The target is a thioesterase from Bacillales.

Target sequence: MEDVLEIVVRSTEIDVNGHVNNAKYLEYLEWGREGWYEKADLPYDKFLNMGIQTVTVNININYRKECRQNDQLSIITRPEKVGRNSYVLLQEIFNQHGVKCADALITCVAMDAETRKSREVPDELRALFN

Starting antibody Fv, numbered sequentially along its heavy (H:) and light (L:) chains: VH: QVQLQESGPGLVKPSETLSLTCTVSGFTHSSIFIHWVRQAPGKGLEWLGVILSPTLTFYNTPFTSRLTISVDTSKNQFSLKLSSVTAADTAVYYCAREESKAFDHWGQGTLVTVSS VL: EIVLTQSPDFQSVTPKEKVTITCRASQSEDIKIHWYQQKPDQSPKLLIKHSSELQSGIPSRFSGSGSGTDFTLTINSLEAEDAATYYCQQSFDFLLTFGQGTKLEIK

This is the structural model for those sequences.
Amino acid sequence: MEDVLEIVVRSTEIDVNGHVNNAKYLEYLEWGREGWYEKADLPYDKFLNMGIQTVTVNININYRKECRQNDQLSIITRPEKVGRNSYVLLQEIFNQHGVKCADALITCVAMDAETRKSREVPDELRALFN
Amino acid sequence: QVQLQESGPGLVKPSETLSLTCTVSGFTHSSIFIHWVRQAPGKGLEWLGVILSPTLTFYNTPFTSRLTISVDTSKNQFSLKLSSVTAADTAVYYCAREESKAFDHWGQGTLVTVSS
Amino acid sequence: EIVLTQSPDFQSVTPKEKVTITCRASQSEDIKIHWYQQKPDQSPKLLIKHSSELQSGIPSRFSGSGSGTDFTLTINSLEAEDAATYYCQQSFDFLLTFGQGTKLEIK
């Protein structure tokens, strides 16, 4: 199951060279993941009621093309793979011309909220993968 | 099962607008990325564009001035309009569903001939 | 634009033979290649996605491999029904391209 978040690059996101700051891309990806969870009917409070937290433990990002103020970006979030206690999301950012600006693999771990130890990925989340 | 069906006039006069519809059925979730691909007789596949949402489309560079792709989400109908056609636009036109970057379902294709 | 060049353009093949079709990309940017089979007067059919993943319902005699700029589709024991034109496709961004096609005919 895939989700698309559309944004417009704002002036506050631009460095002195007129391009989106590299760290800002991570915020765009975070907003994309929030939308993906919402679409999957797995918002943070539903996980909390299930006694589960998801934690991002690794982000591997490639910066492919610079983005500028007023660019219209599309952030696409896709399930990539799922293991026993962890899963990977593929996230991609495209500009208004369909050119890929960034791509990332986001590794997440399911955690038991009470014990704070890793646990099996819940069936509701696992079902979103192949 | 997801199914795609192209429809529209098989003959279009030069300089007019080619207009096709792709009707999509049998899917179980709301997000559908629909691509349009054409194939001139005896030639290879040529990607035209994609629609990701009612407001988000991308077009192959040669077609940006002539091509419009749209969707009526209430009918699951996707439309392609190509303006100012010439004989070079004669082709079989396909719609295809993308899942994870690959085209896993294709319509049967519809031949459009541009002839005076 | 990423140009995909297939080789060969045409090949006459014998049943039971191992057949290899290549696809070369003009750029190396972590590209994944998808492979399609098209029989006369039919729509393309997805065989291999993401360079090496066999699509559900496709016979195991088909396989894909490769990385960087060089990718292959392999048919390990050709059957008469495999006579078709084969296309590779890349989707690094939303400026998608196809290879020019490889036609296989049965001797």
């Amino acid at each position: 199951m895939e989700d698309v978040l559309e944004i417009v690059v704002r002036s506050t996101e631009i460095d002195v060279n007129g391009h989106v700051n590299n760290a800002k891309y991570l915020e765009y990806l975070e907003w994309g993941r929030e939308g993906w969870y919402e679409k999957a009917d797995l918002p943070y409070d539903k996980f909390l009621n299930m006694g589960i937290q998801t934690v991002t433990v690794n982000i591997n990002i490639n910066y492919r093309k610079e983005c500028r103020q007023n660019d219209q970006l599309s952030i696409i979030t896709r399930p990539e793979k799922v293991g026993r206690n962890s899963y990977v999301l593929l996230q991609e950012i495209f500009n208004q011309h369909g050119v890929k600006c960034a791509d990332a693999l986001i590794t997440c771990v399911a955690m038991d909220a009470e014990t704070r130890k890793s646990r099996e990925v819940p069936d509701e989340l696992r079902a979103l993968f192949n | 099962q997801v199914q795609l069906q192209e429809s529209g006039p098989g003959l279009v006069k030069p300089s007019e607008t080619l207009s096709l519809t792709c009707t999509v059925s049998g899917f179980t979730h709301s997000s559908i990325f629909i691509h349009w691909v054409r194939q001139a007789p005896g030639k290879g596949l040529e990607w035209l564009g994609v629609i990701l949402s009612p407001t988000l489309t991308f077009y192959n560079t040669p077609f940006t001035s002539r091509l419009t792709i749209s969707v009526d989400t209430s009918k699951n109908q996707f439309s392609l309009k190509l303006s100012s056609v010439t004989a070079a636009d004669t082709a079989v036109y396909y719609c295809a569903r993308e899942e994870s970057k690959a085209f896993d379902h294709w319509g049967q294709g519809t031949l459009v001939t541009v002839s005076s | 634009e990423i140009v995909l060049t297939q080789s060969p353009d045409f090949q006459s093949v014998t049943p039971k033979e191992k057949v290899t079709i290549t696809c070369r990309a003009s750029q190396s940017e972590d590209i994944k290649i998808h492979w399609y089979q098209q029989k006369p007067d039919q729509s393309p059919k997805l065989l291999i996605k993401h360079s090496s993943e066999l699509q559900s319902g496709i016979p195991s005699r088909f396989s894909g491999s490769g990385s960087g700029t060089d990718f292959t589709l392999t048919i390990n024991s050709l059957e008469a029904e495999d006579a078709a034109t084969y296309y590779c496709q890349q989707s690094f961004d939303f400026l998608l391209t196809f290879g020019q096609g490889t036609k296989l005919e049965i001797k």

Every structure and outcome here is a computer prediction, with nothing measured at the bench.

What happens with H:F33K? In the starting design, our first parent, this CDR-H1 phenylalanine rests against the target's V4 and I76 (target residues carry no prefix). The variant is far less likely to bind, by the model, and finds no reliable pose. Lysine probably fails because it brings a charge to a greasy patch.

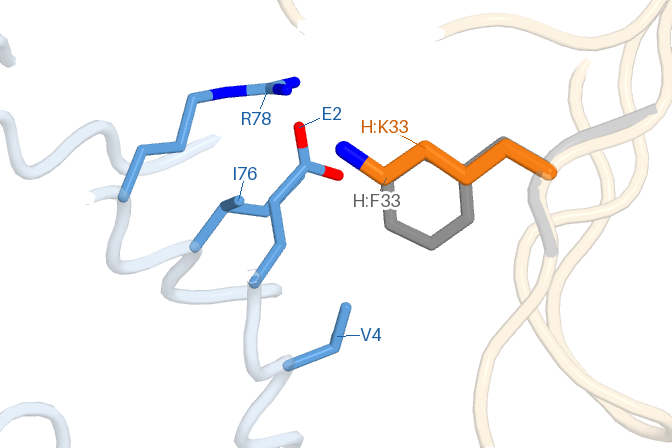
H:F33K overlaid on the parent's pose near E2, V4, I76 and R78, with the old side chain gray, the new one orange and target residues blue. These views use one predicted model apiece and draw its polar contacts as dashes; some don't hold up in repeat predictions, and the text doesn't count them.

How about H:L52F together with L:F92G? The leucine only grazes I76, while the CDR-L3 phenylalanine lies against R64 and K100 and hydrogen-bonds to K100 through its backbone. This step badly underperforms in silico, yielding no trustworthy complex. Glycine gives up the ring's packing and a bulkier H:52 may crowd its neighbors, but their effects cannot be separated.

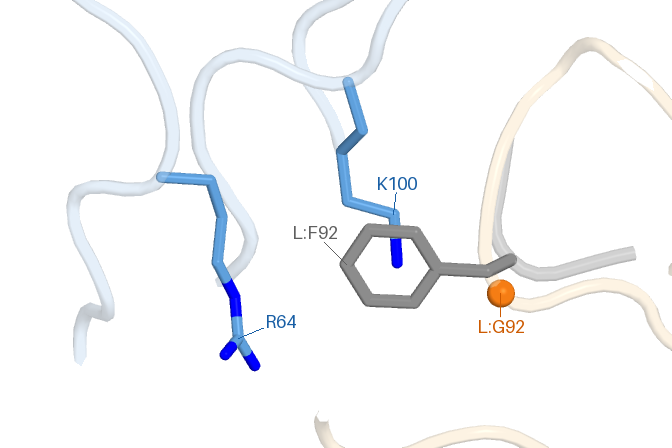
L:F92G overlaid on the parent's pose beside R64 and K100.

What does L:L95D do to a leucine that just brushes H97, G98 and V99? It is predicted to diminish binding sharply. No convincing pose emerges, perhaps because even a lightly engaged position can be too sheltered from water for a carboxylate.

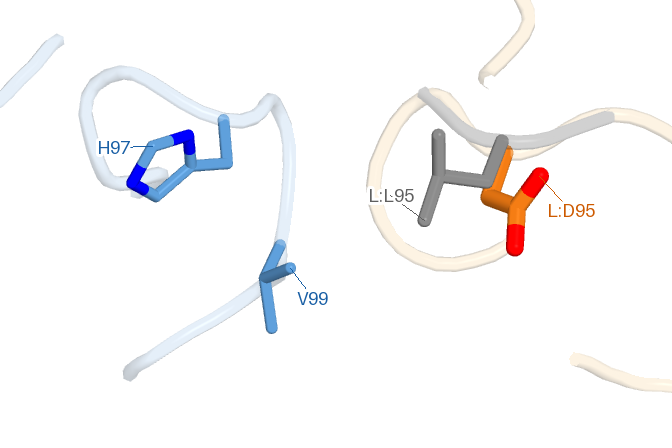
L:L95D overlaid on the parent's pose near H97 and V99.

Does the added hydroxyl of L:F94Y matter? The original CDR-L3 ring nestles against the target's I76, F94 and G98, and its backbone hydrogen-bonds to that of G98. The variant is expected to be a stronger binder and becomes the parent. Tyrosine keeps the backbone bond and the packing on I76 and F94 while adding a hydrogen bond to R78, which plausibly explains the gain. Elsewhere, H:S53 picks up a hydrogen bond to E6.

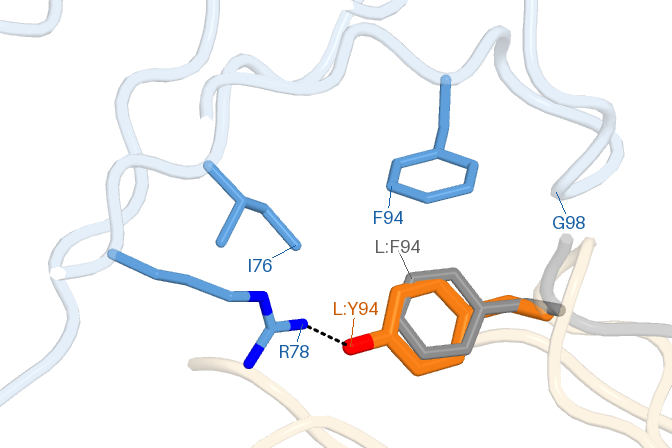
L:F94Y among the target's I76, R78, F94 and G98.

What comes of pairing H:H29R with L:F92W? The CDR-H1 histidine scarcely reaches M1, and the phenylalanine leans on R64 and K100. The pair outperforms the parent in silico, and both changes are kept. Arginine stretches across M1, K39 and A40 and hydrogen-bonds to the A40 backbone, while tryptophan retains the old ring's partners. H:S30 now meets M1, and both it and H:S31 gain hydrogen bonds to the E2 backbone. A better-anchored CDR-H1, a broader ring at L:92 or both could be responsible.

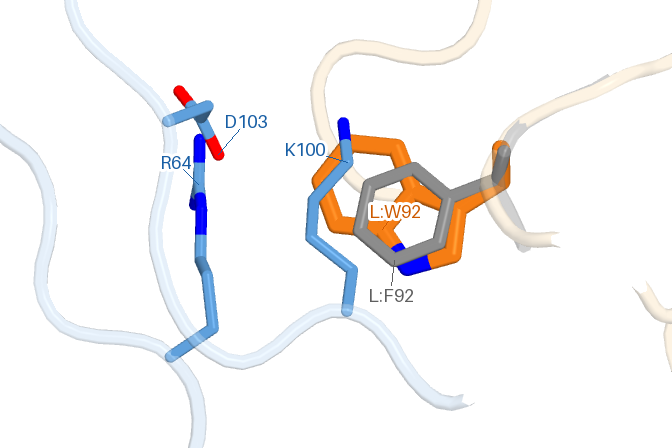
L:F92W with R64, K100 and D103.

Suppose CDR-H3 takes two arginines, H:E98R and H:K101R? The glutamate forms a salt bridge with R78. The lysine bridges to E92, touches R78 and sits near the similarly charged K100. The model rates this variant much less likely to bind and cannot place it with confidence. Turning R78's partner positive is an obvious suspect, though the larger side chain at H:101 may contribute.

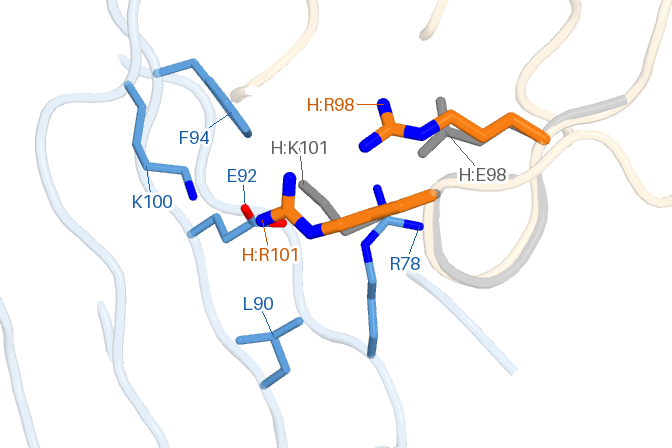
H:E98R and H:K101R overlaid on the parent's pose near the target's R78, L90, E92, F94 and K100.

What difference does a methyl group make in H:S53T? This CDR-H2 serine hydrogen-bonds to E6. The change is predicted to diminish binding. Threonine preserves the bond and adds contact with V4, but H:R29 loses its hold on M1 and A40, suggesting that the branched side chain nudges the neighboring loop out of place.

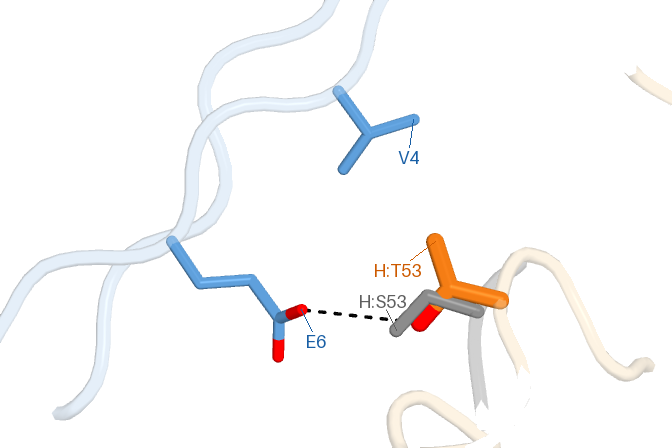
H:S53T next to V4 and E6.

How do H:E99K and L:E29V fare together? The heavy-chain glutamate skims E2 and N130, and the light-chain one has no consistent target contact. The result is expected to be a much weaker binder. Lysine lies against N130 and hydrogen-bonds to its backbone, while valine still finds no steady partner. The pose shifts, and H:R29 leaves M1 and A40. That rearrangement may cost more than the new contacts return, though either change could be behind it.

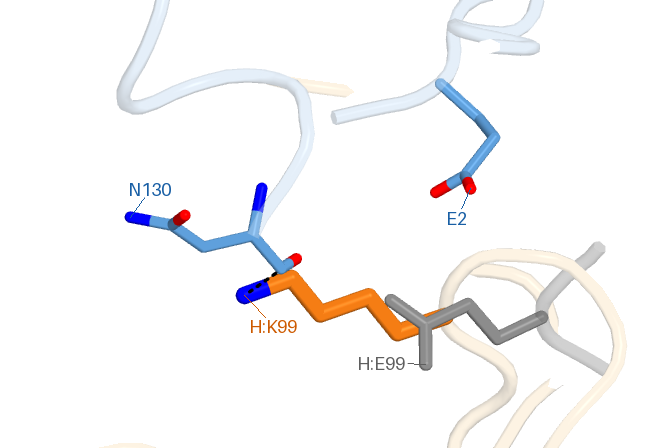
H:E99K with E2 and N130.

And H:S30H combined with H:F58L? The serine touches M1 and hydrogen-bonds to the E2 backbone, while the CDR-H2 phenylalanine covers the loop of Q96, H97 and G98. This step underperforms by a wide margin in silico, leaving no dependable pose. Histidine may be too large for the serine's spot, or leucine a poor stand-in for a flat ring.

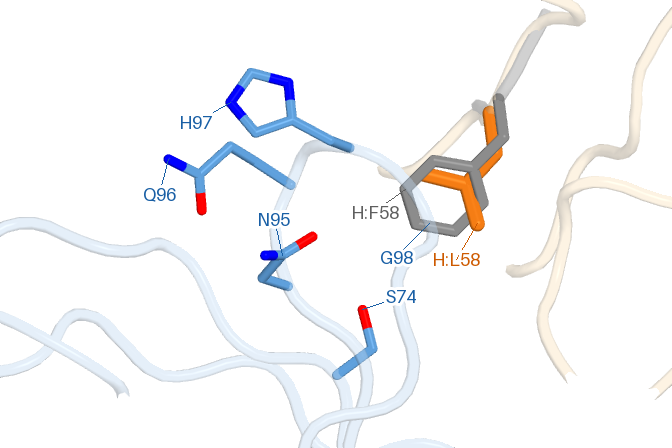
H:F58L near S74, N95, Q96, H97 and G98.

Where does L:D93T lead? The CDR-L3 aspartate sits against the target's F94, V99 and K100. Predicted binding is about the same, so the parent stays. Threonine makes only glancing contact with F94 and G98, which suggests that the aspartate's packing and charge bring little net benefit.

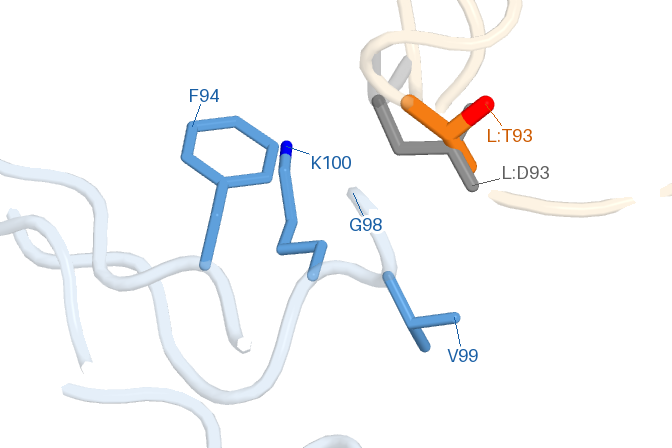
L:D93T beside the target's F94, G98, V99 and K100.

What if H:S31K puts a lysine by the target's acidic N-terminal stretch? The serine hydrogen-bonds to D3 and, through both side chain and backbone, to the E2 backbone. By the model, the variant is less likely to bind. Lysine forms a salt bridge with D3 and touches V4, but the bonds from H:30 and H:31 to E2 disappear, as does the packing of H:R29 on M1 and A40. A small residue seems to let this loop settle closer.

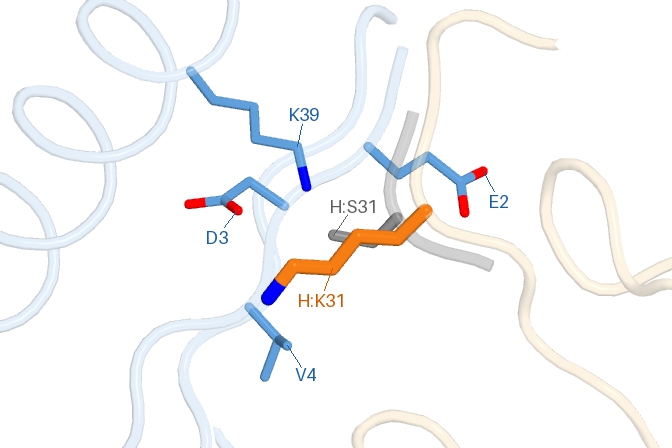
H:S31K with E2, D3, V4 and K39.

How does L:D93N play out, swapping acid for amide against the target's F94, V99 and K100? It is predicted to boost binding and is carried forward. Asparagine stays on V99 and adds a hydrogen bond to the K100 backbone. Since threonine also removes the charge and brings no gain, that bond is the likelier explanation.

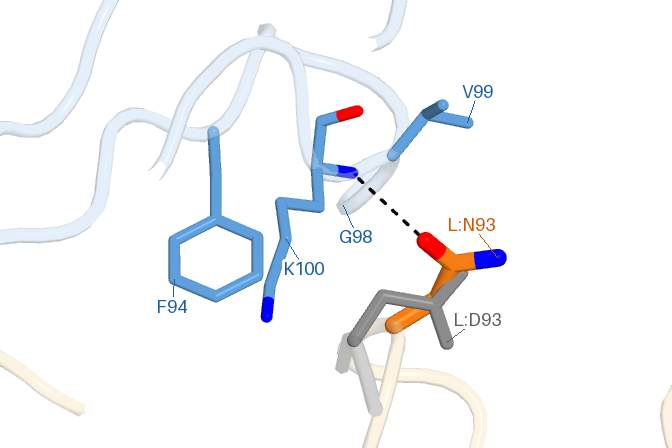
L:D93N beside the target's F94, G98, V99 and K100.

What is the effect of H:F33M, a flexible hydrophobe in place of the ring on V4 and I76? It underperforms the new parent in silico. Methionine settles against E2 instead, and H:R29 loses contacts with M1, K39 and the A40 backbone. Taken with the lysine result, this suggests that the patch needs the ring's shape as well as its greasiness.

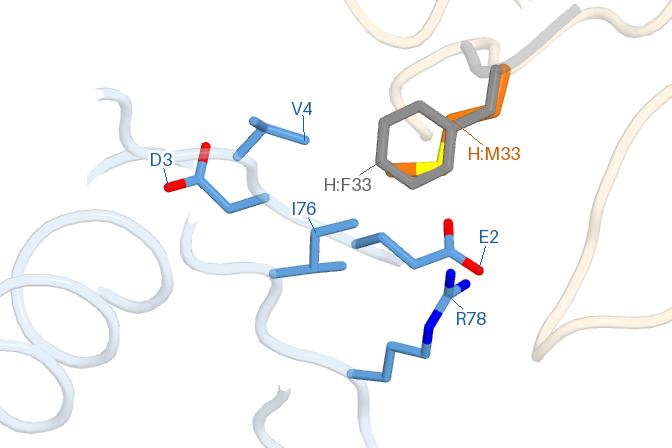
H:F33M among E2, D3, V4, I76 and R78.

What about H:R29Q? The arginine spans M1, K39 and A40 and hydrogen-bonds to the A40 backbone. With glutamine, the design is expected to be a weaker binder. Only the M1 contact remains at this position, and H:S30 and H:S31 lose hydrogen bonds to E2. This single change supports the idea that arginine's reach helps seat the whole loop.

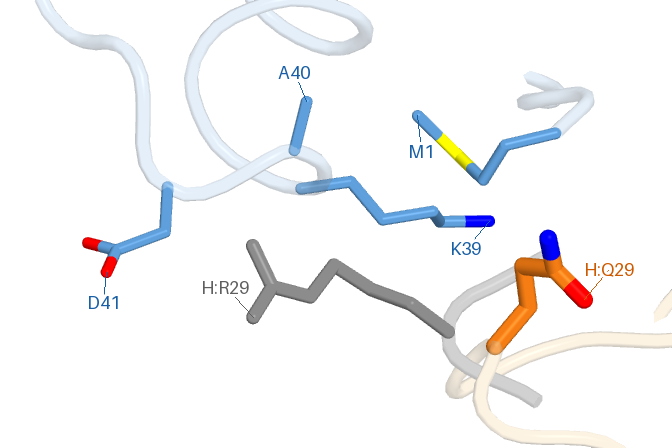
H:R29Q near M1, K39, A40 and D41.

The best design carries H:H29R, L:F92W, L:D93N and L:F94Y. It far outperforms the starting antibody in silico, and its interface is predicted with confidence.

Final sequence: VH: QVQLQESGPGLVKPSETLSLTCTVSGFTRSSIFIHWVRQAPGKGLEWLGVILSPTLTFYNTPFTSRLTISVDTSKNQFSLKLSSVTAADTAVYYCAREESKAFDHWGQGTLVTVSS VL: EIVLTQSPDFQSVTPKEKVTITCRASQSEDIKIHWYQQKPDQSPKLLIKHSSELQSGIPSRFSGSGSGTDFTLTINSLEAEDAATYYCQQSWNYLLTFGQGTKLEIK

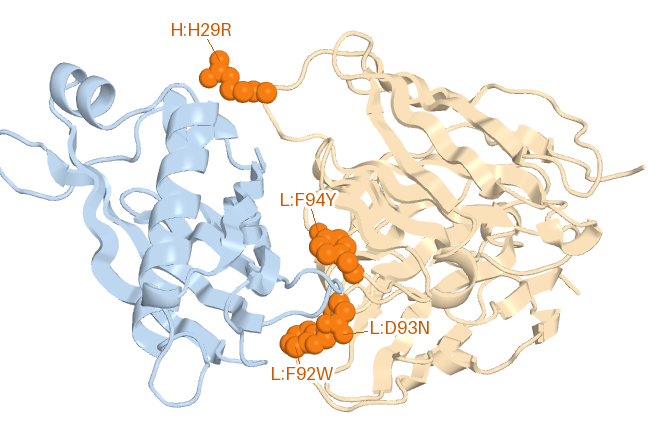
The final complex, with the target pale blue, the binder pale orange and side chains that differ from the start as orange spheres.

The predictions favor a binder that meets this target with aromatic rings and well-placed hydrogen bonds. Phenylalanine suits H:33, over V4 and I76, and tyrosine suits L:94, where it covers the target's I76 and F94 while reaching R78. H:F58 on the Q96 to G98 loop and L:W92 on R64 and K100 complete the set, although neither position is tested alone.

For polar contacts, the model prefers a long arginine at H:29, asparagine at L:93 for the K100 backbone, and small serines at H:31, H:53 and probably H:30, along the stretch from M1 to E6. The best design also retains the salt bridges from H:E98 to R78, H:K101 to E92 and L:D30 to R64.

The predictions argue against lysine or methionine at H:33, an acid at L:95 and extra bulk at those serines, and both steps that make CDR-H3 more positive fare poorly. Be wary, too, of any new contact that comes at the price of loosening CDR-H1 from M1, E2 and A40.